User: A lone tryptophan sits on a strand at the binding site of this target, a Zn-ribbon domain-containing OB-fold protein from Bacillota.

The target is: MNSELKPVMEGIFDAGASPRLIGAICSKCNQKFFPKPMVCPHCLGEVEDVKLSPEGKLYTYAVLRTKAPYGLPQPYAVGWVDLEDDGLRIFSLLDPEKISELDFGKQVTLRVGAIGVDNNGQPCLRYYFTTKKKGCD

The starting minibinder is: MENLTPEQRKKYEKLKLLFKSYLKMAKAAIQNNDIETYATAAQFAIYFREGMKKAKEEFPEEVIKKLFEEVLQ

The two are predicted to dock like this:
């Protein structure tokens, strides 16, 4: 449905059928970073793109009921998500349709969808994490 | 710093400059309610601060102590 929209920023996610965030990896330090810095923060060397896990665990969150930027819905939620397979804790929007399901330690999965506008006021794709169904798998 | 190579000092000073630059950017972004810029700049500031700490750990303890004494003067 929204495959024709441009990402809010190029190079931060792959919006294909199985969306992935695109971080950086420094082969010298064997460490990942997200968002992508231009140089390795530890050795100042070159970094390469690496796709990150679409699965995470919600570390903390906040629900914001004040003026939403970028045309985001009100209320909206943000949080820190642990990508345990990558050794990262990243900042993310959280699914505004699932605010009632948020809790510390909740399993979350990456989505890419049309939410908000870009700097020109145009609809765009953004990444966010949404709660997973409870499951044995 | 007589005990540090020029390369070691250049690396540390570049990391410090980047840390300070991203910290300034994060402070400005939050004042403008620009949460996306804030999140990126704050994360980069954290990463470069971690890099500064790692660079200090590469120095012998005596050199580190002397470096702190020179900064305090």
């Amino acid at each position: 449905m929204n495959s024709e929209l441009k990402p809010v920023m190029e190079g931060i996610f792959d919006a294909g059928a199985s969306p992935r965030l695109i971080g950086a990896i420094c082969s010298k330090c064997n460490q990942k970073f997200f968002p992508k810095p231009m140089v390795c923060p530890h050795c100042l060397g070159e970094v390469e793109d690496v796709k990150l896990s679409p699965e995470g665990k919600l570390y903390t969150y906040a629900v914001l009921r004040t003026k939403a930027p970028y045309g985001l819905p009100q209320p909206y939620a943000v949080g820190w998500v642990d990508l345990e397979d990558d050794g990262l804790r990243i900042f993310s929007l959280l699914d505004p349709e699932k605010i009632s399901e948020l809790d510390f330690g909740k399993q979350v999965t990456l989505r890419v969808g049309a939410i908000g506008v870009d700097n020109n006021g145009q609809p765009c794709l953004r990444y966010y994490f949404t709660t997973k169904k409870k499951g044995c798998d | 710093m007589e005990n540090l190579t020029p390369e070691q000092r250049k690396k540390y000073e570049k990391l410090k400059l980047l840390f300070k630059s991203y910290l300034k950017m994060a402070k400005a972004a939050i004042q403008n309610n620009d949460i996306e810029t804030y999140a990126t700049a704050a994360q980069f500031a954290i990463y470069f601060r971690e890099g500064m700490k790692k660079a200090k750990e590469e120095f012998p303890e005596e050199v580190i102590k002397k470096l702190f004494e020179e900064v305090l003067q």

How do they meet?

Model: The binder's second helix runs from target Y70 past F91 and P35 to P41, while its first helix touches target L44. Every structure and binding change here is a model's prediction, not an observation. Each step alters the template, the best binder so far. Changed residues are the binder's, and those they touch are the target's.

User: Take L18Y/N33E/Y47H. L18 grazes L44, loop residue N33 grazes P69 and Y70, and Y47, in the second helix, packs against F33, F34 and P41 and hydrogen-bonds to the F34 backbone. Is binding up, down or flat?

Model: Far down, in the prediction. No reliable pose emerges, so contacts cannot single out a cause.

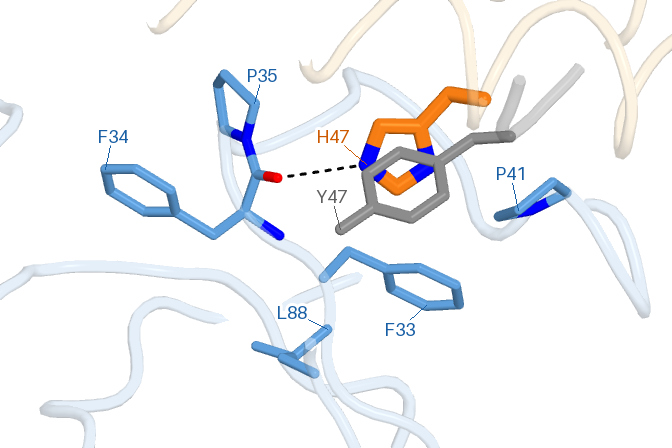
Y47H beside target F33, F34 and P41, with the old side chain gray, the new one orange and target residues blue. These views use one predicted model apiece and draw its polar contacts as dashes; only those that persist from model to model count as bonds in the text.

User: Assume K14R/A39I/Q43N, where K14 touches L44, A39 touches F91 and Q43 touches P35. Is binding predicted to drop?

Model: Yes, steeply, again without a trustworthy pose. Isoleucine may be too bulky against F91, though that change is not isolated.

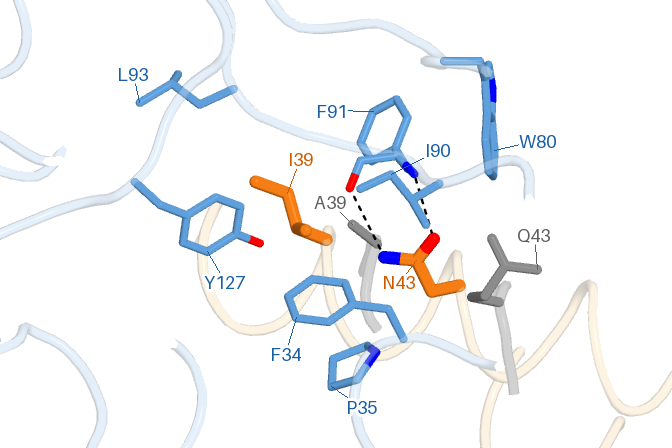
Q43N and A39I near target P35, W80 and F91.

User: D34 hydrogen-bonds to Y70, F44 lies on P35, K36 and P37, and Y47 is against F33, F34 and P41. Does D34R/F44L/Y47V sacrifice strength?

Model: Yes, much predicted strength goes, and the placement is uncertain. Removing two aromatic rings plausibly costs packing.

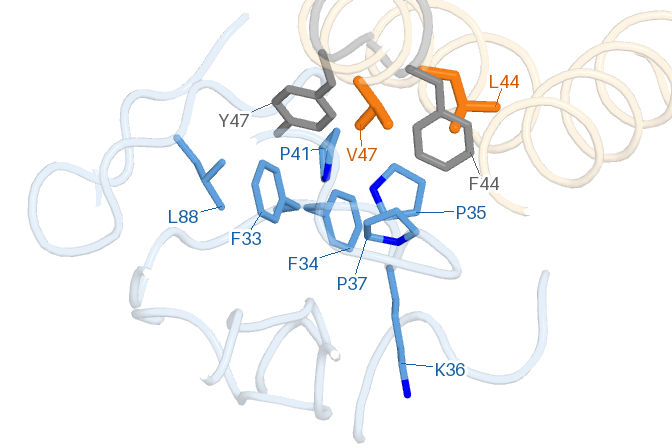
Y47V and F44L near target F33, F34, P35 and P41.

User: E36 contacts Y70 and forms a salt bridge with R126, Q43 touches P35, and Y47 bonds to F34. Up, down or flat for E36D/Q43N/Y47H?

Model: Far up, by the model, making this the template. D36 keeps the salt bridge and adds V8. N43 packs against F34, P35, I90 and F91 and hydrogen-bonds to the F91 backbone, while H47 keeps the F34 bond. Shorter side chains may seat the helix closer. N43 and H47 each appeared in a losing variant, so context seems to matter.

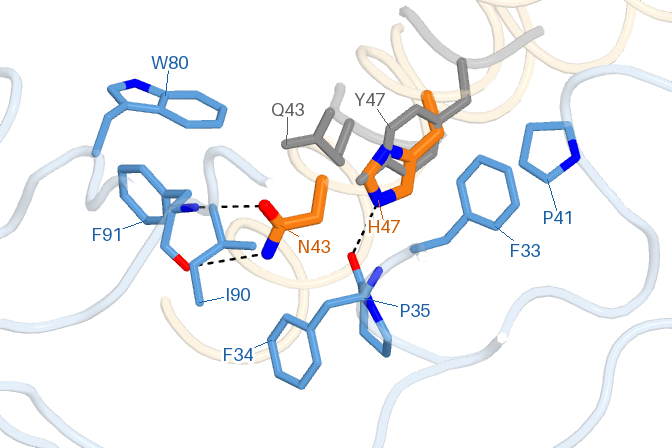
Y47H and Q43N among target F33, F34, P35 and F91.

User: Suppose L18Y/Y38F/T40L. L18 brushes V39 and L44, Y38 rests on F91, and T40 on P35. Is a drop predicted?

Model: Yes. Y18 meets P37 and P41, F38 stays on F91, and L40 adds M9 and I12. However, binder H47 loses its bond to F34, which may outweigh the added packing.

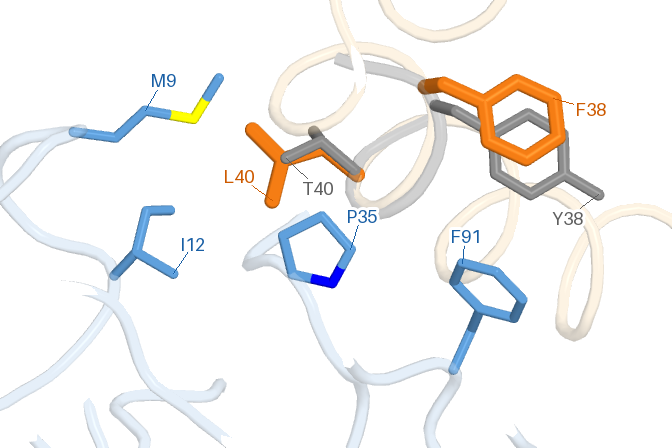
T40L and Y38F near target M9, I12, P35 and F91.

User: N43 bonds to the F91 backbone, and F44 covers P35 through P37. Does N43Q/F44N cost strength?

Model: Yes, predicted strength falls. Q43 keeps the bond and reaches W80 but leaves F34 and I90, and N44 touches only P37. The longer amide may fit less snugly.

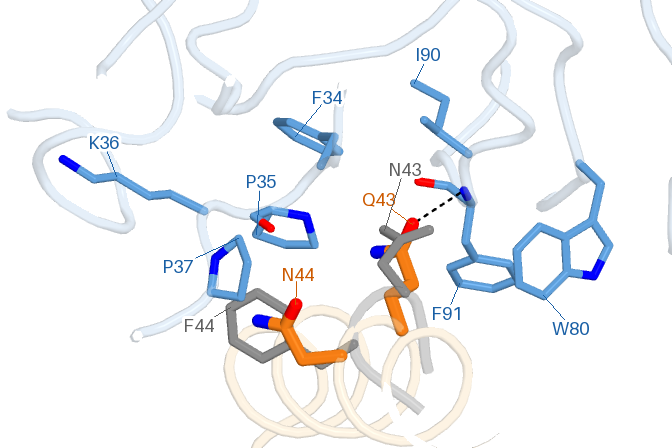
N43Q and F44N near target P35, P37, W80 and F91.

User: L18 barely reaches V39 and L44, while N43 nestles among F34, P35, I90 and F91. Which way does L18M/N43V move binding?

Model: Sharply down, as computed, with no dependable pose. Valine's side chain cannot hydrogen-bond as asparagine's does, a possible cause.

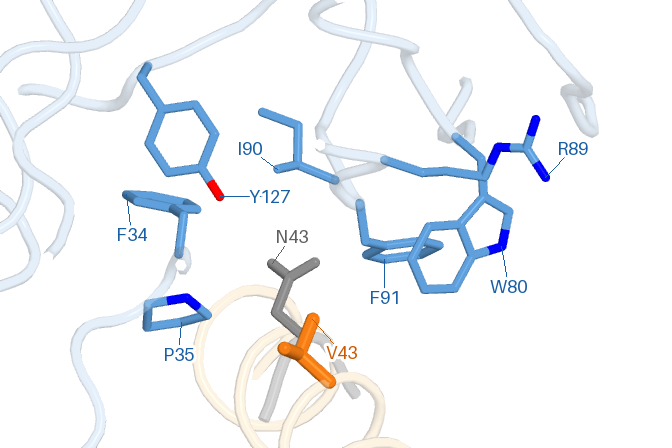
N43V near target F34, I90 and F91.

User: Assume K14R/H47Y, with K14 on L44 and H47 against F33 and P41, bonded to F34. Is binding predicted to fall?

Model: Yes, greatly. R14 stays on L44, and Y47 keeps those contacts and adds L88. Elsewhere, binder D34, D36 and N43 each lose some packing, so the larger ring may nudge the helix out of place.

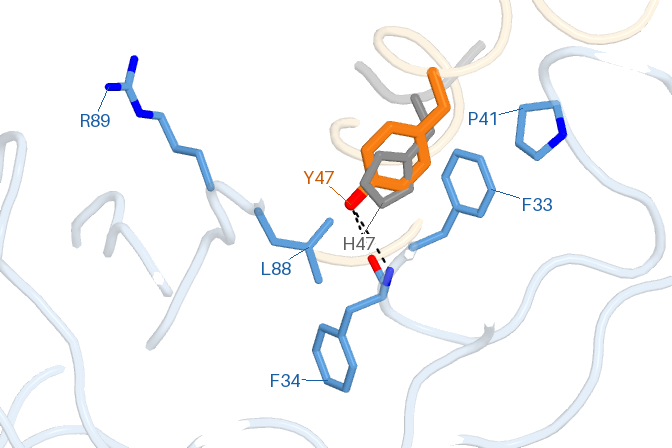
H47Y beside target F33, F34, P41 and L88.

User: L15 packs against P41 and L44, I35 against P69 and F91, and T40 against P35. Does L15N/I35V/T40F give up strength?

Model: Yes, a great deal, the model predicts. N15 trades its packing for a bond to the P41 backbone, V35 loses F91, and F40 adds M9. Binder H47 also leaves P41. Thinner hydrophobic contact is a likely contributor.

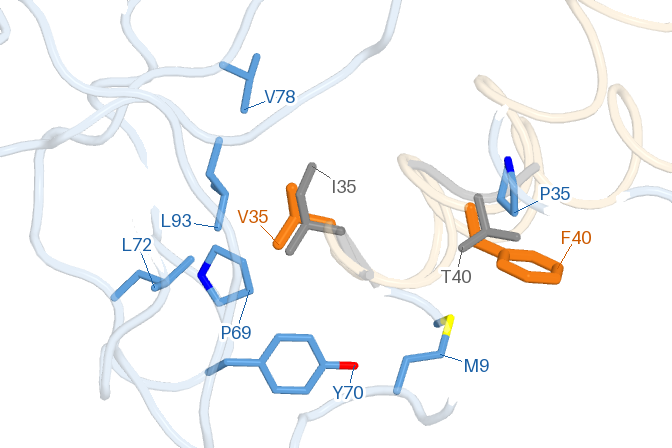
I35V and T40F near target M9, P35 and P69.

User: K11 touches L44, D34 bonds to Y70, and F48 covers V39 and P41. Up, down or flat for K11R/D34H/F48I?

Model: Far down, in the prediction. R11 stays on L44, and H34 packs against Y70 and N119, bonding to R126 instead. I48 has no lasting contact. Losing that ring, or an acid near R126, could be responsible.

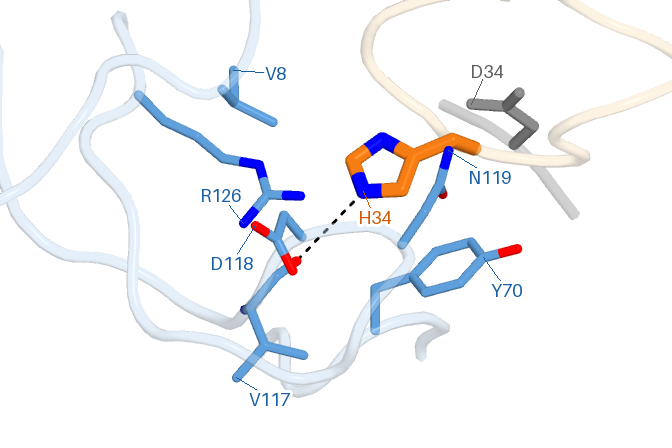
D34H near target Y70, N119 and R126.

User: Suppose F44N/F48Y, replacing the rings on P35 through P37 and on V39 and P41. Is binding expected to drop?

Model: Yes. N44 keeps P35 and P37, while Y48 packs against both P37 and P41 and bonds to the M38 and V39 backbone. The contacts do not readily explain the loss.

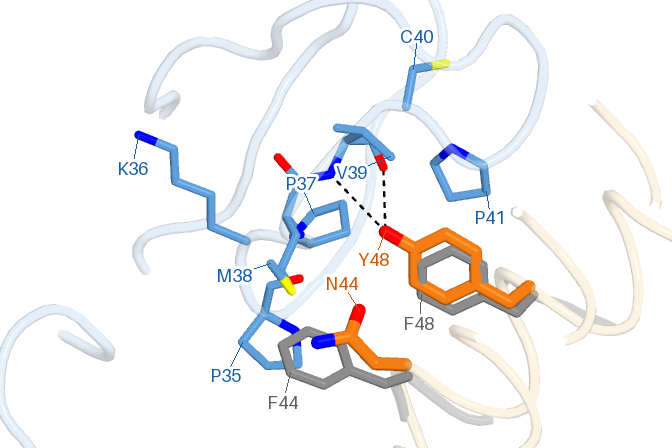
F48Y and F44N along target P35 through P41.

User: D34 bonds to Y70, and D36 touches V8 and Y70 and pairs with R126. Does D34E/D36P sacrifice strength?

Model: Yes, the predicted loss is large, and no convincing pose remains. Proline cannot form the salt bridge, which may be why.

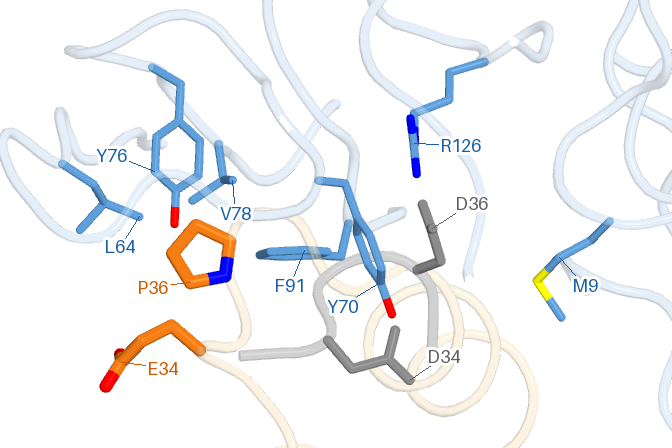
D36P and D34E near target Y70 and R126, with the variant overlaid on the template's pose.

User: T40 touches P35, and I46 touches the tryptophan, W80. Up, down or flat for T40L/I46T?

Model: Up, as modelled, and this becomes the template. L40 packs against M9 and I12, while T46 stays on W80. Leucine probably suits that greasy patch, though T46 may share the credit. The earlier loss with L40 may therefore reflect its companion changes.

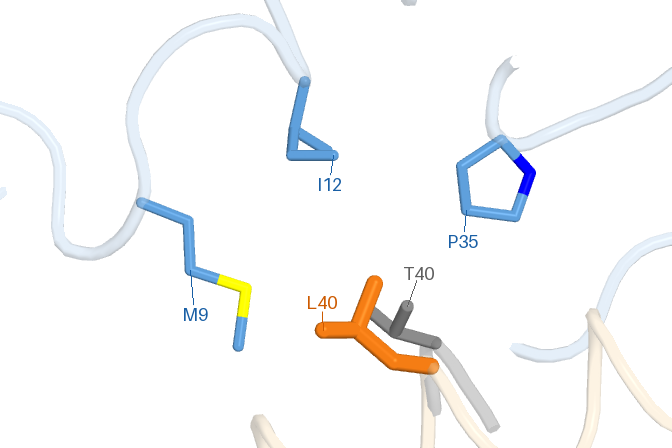
T40L near target M9, I12 and P35.

User: Assume K14R/E61P. K14 now packs against V39 and L44 and bonds to the L44 backbone, while E61, in the third helix, has no regular contact. Is a drop predicted?

Model: Yes. R14 keeps those contacts, adding a G45 backbone bond and a salt bridge with E46, so contacts do not explain it. P61 stays off the target but might disturb its own helix.

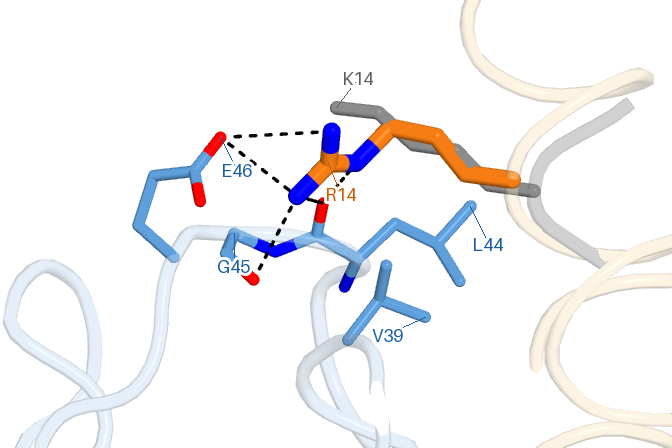
K14R near target V39, L44, G45 and E46.

User: L18 now rests on V39 and P41, and N43 still bonds to F91. Does L18W/N43I cost strength?

Model: Yes, heavily, in the prediction, with no credible pose. Isoleucine, like valine, lacks the amide, although tryptophan's bulk could also interfere.

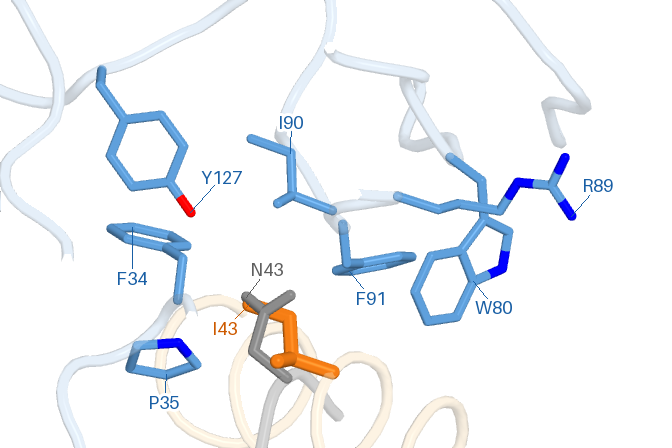
N43I near target F34, I90 and F91.

User: I30, in the first helix, makes no lasting contact, and F44 now touches only P35. Up, down or flat for I30A/F44N?

Model: About flat, as computed, so the template stays. A30 remains off the target, and N44 touches P35 and P37. The pose shifts: binder K11 and Y22 gain backbone bonds to H42 and M38, while binder K14 loses its bond to L44. These trades may cancel.

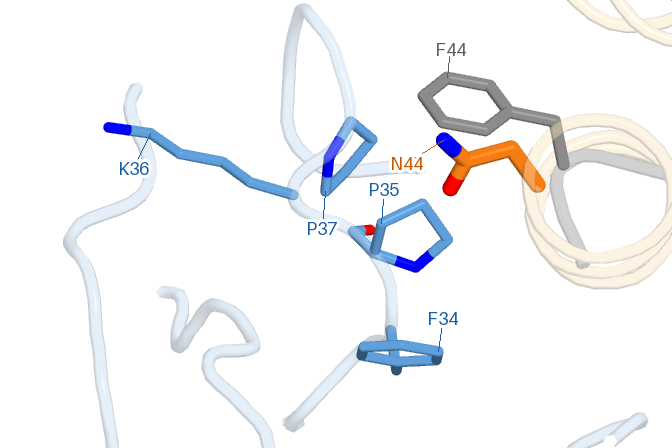
F44N near target P35, K36 and P37.

User: Which design is best overall?

Model: The one carrying E36D/T40L/Q43N/I46T/Y47H, predicted to bind far better than the start, with a confidently modelled interface.

Its sequence is: MENLTPEQRKKYEKLKLLFKSYLKMAKAAIQNNDIDTYALAANFATHFREGMKKAKEEFPEEVIKKLFEEVLQ

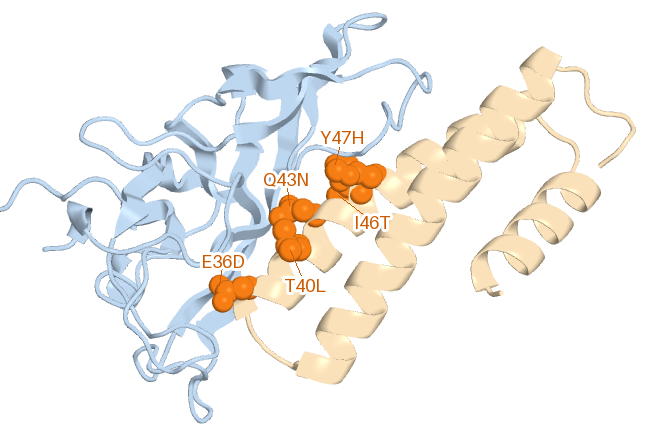
The final complex, with the target pale blue, the binder pale orange and side chains that differ from the start as orange spheres.

User: What does this target want from a binder?

Model: The predictions favor compact polar side chains that reach the target's backbone amid hydrophobic residues: binder N43 bonded to target F91, and binder H47 to target F34. They also favor binder D36 paired with target R126, leucine at binder 40 on target M9 and I12, and small residues at binder 39, 42 and 46 against target F91 and W80. The first helix adds packing on target V39, P41 and L44, while binder 44 can tolerate asparagine in at least one setting.

Variants with branched hydrophobics at binder 43, large aromatics at 18, proline at 36, or replacements for D34 or F48 all fare worse in the model, as does restoring Y47. These changes always come with others, so each warning is an inference. Extra contacts alone do not ensure better predicted binding.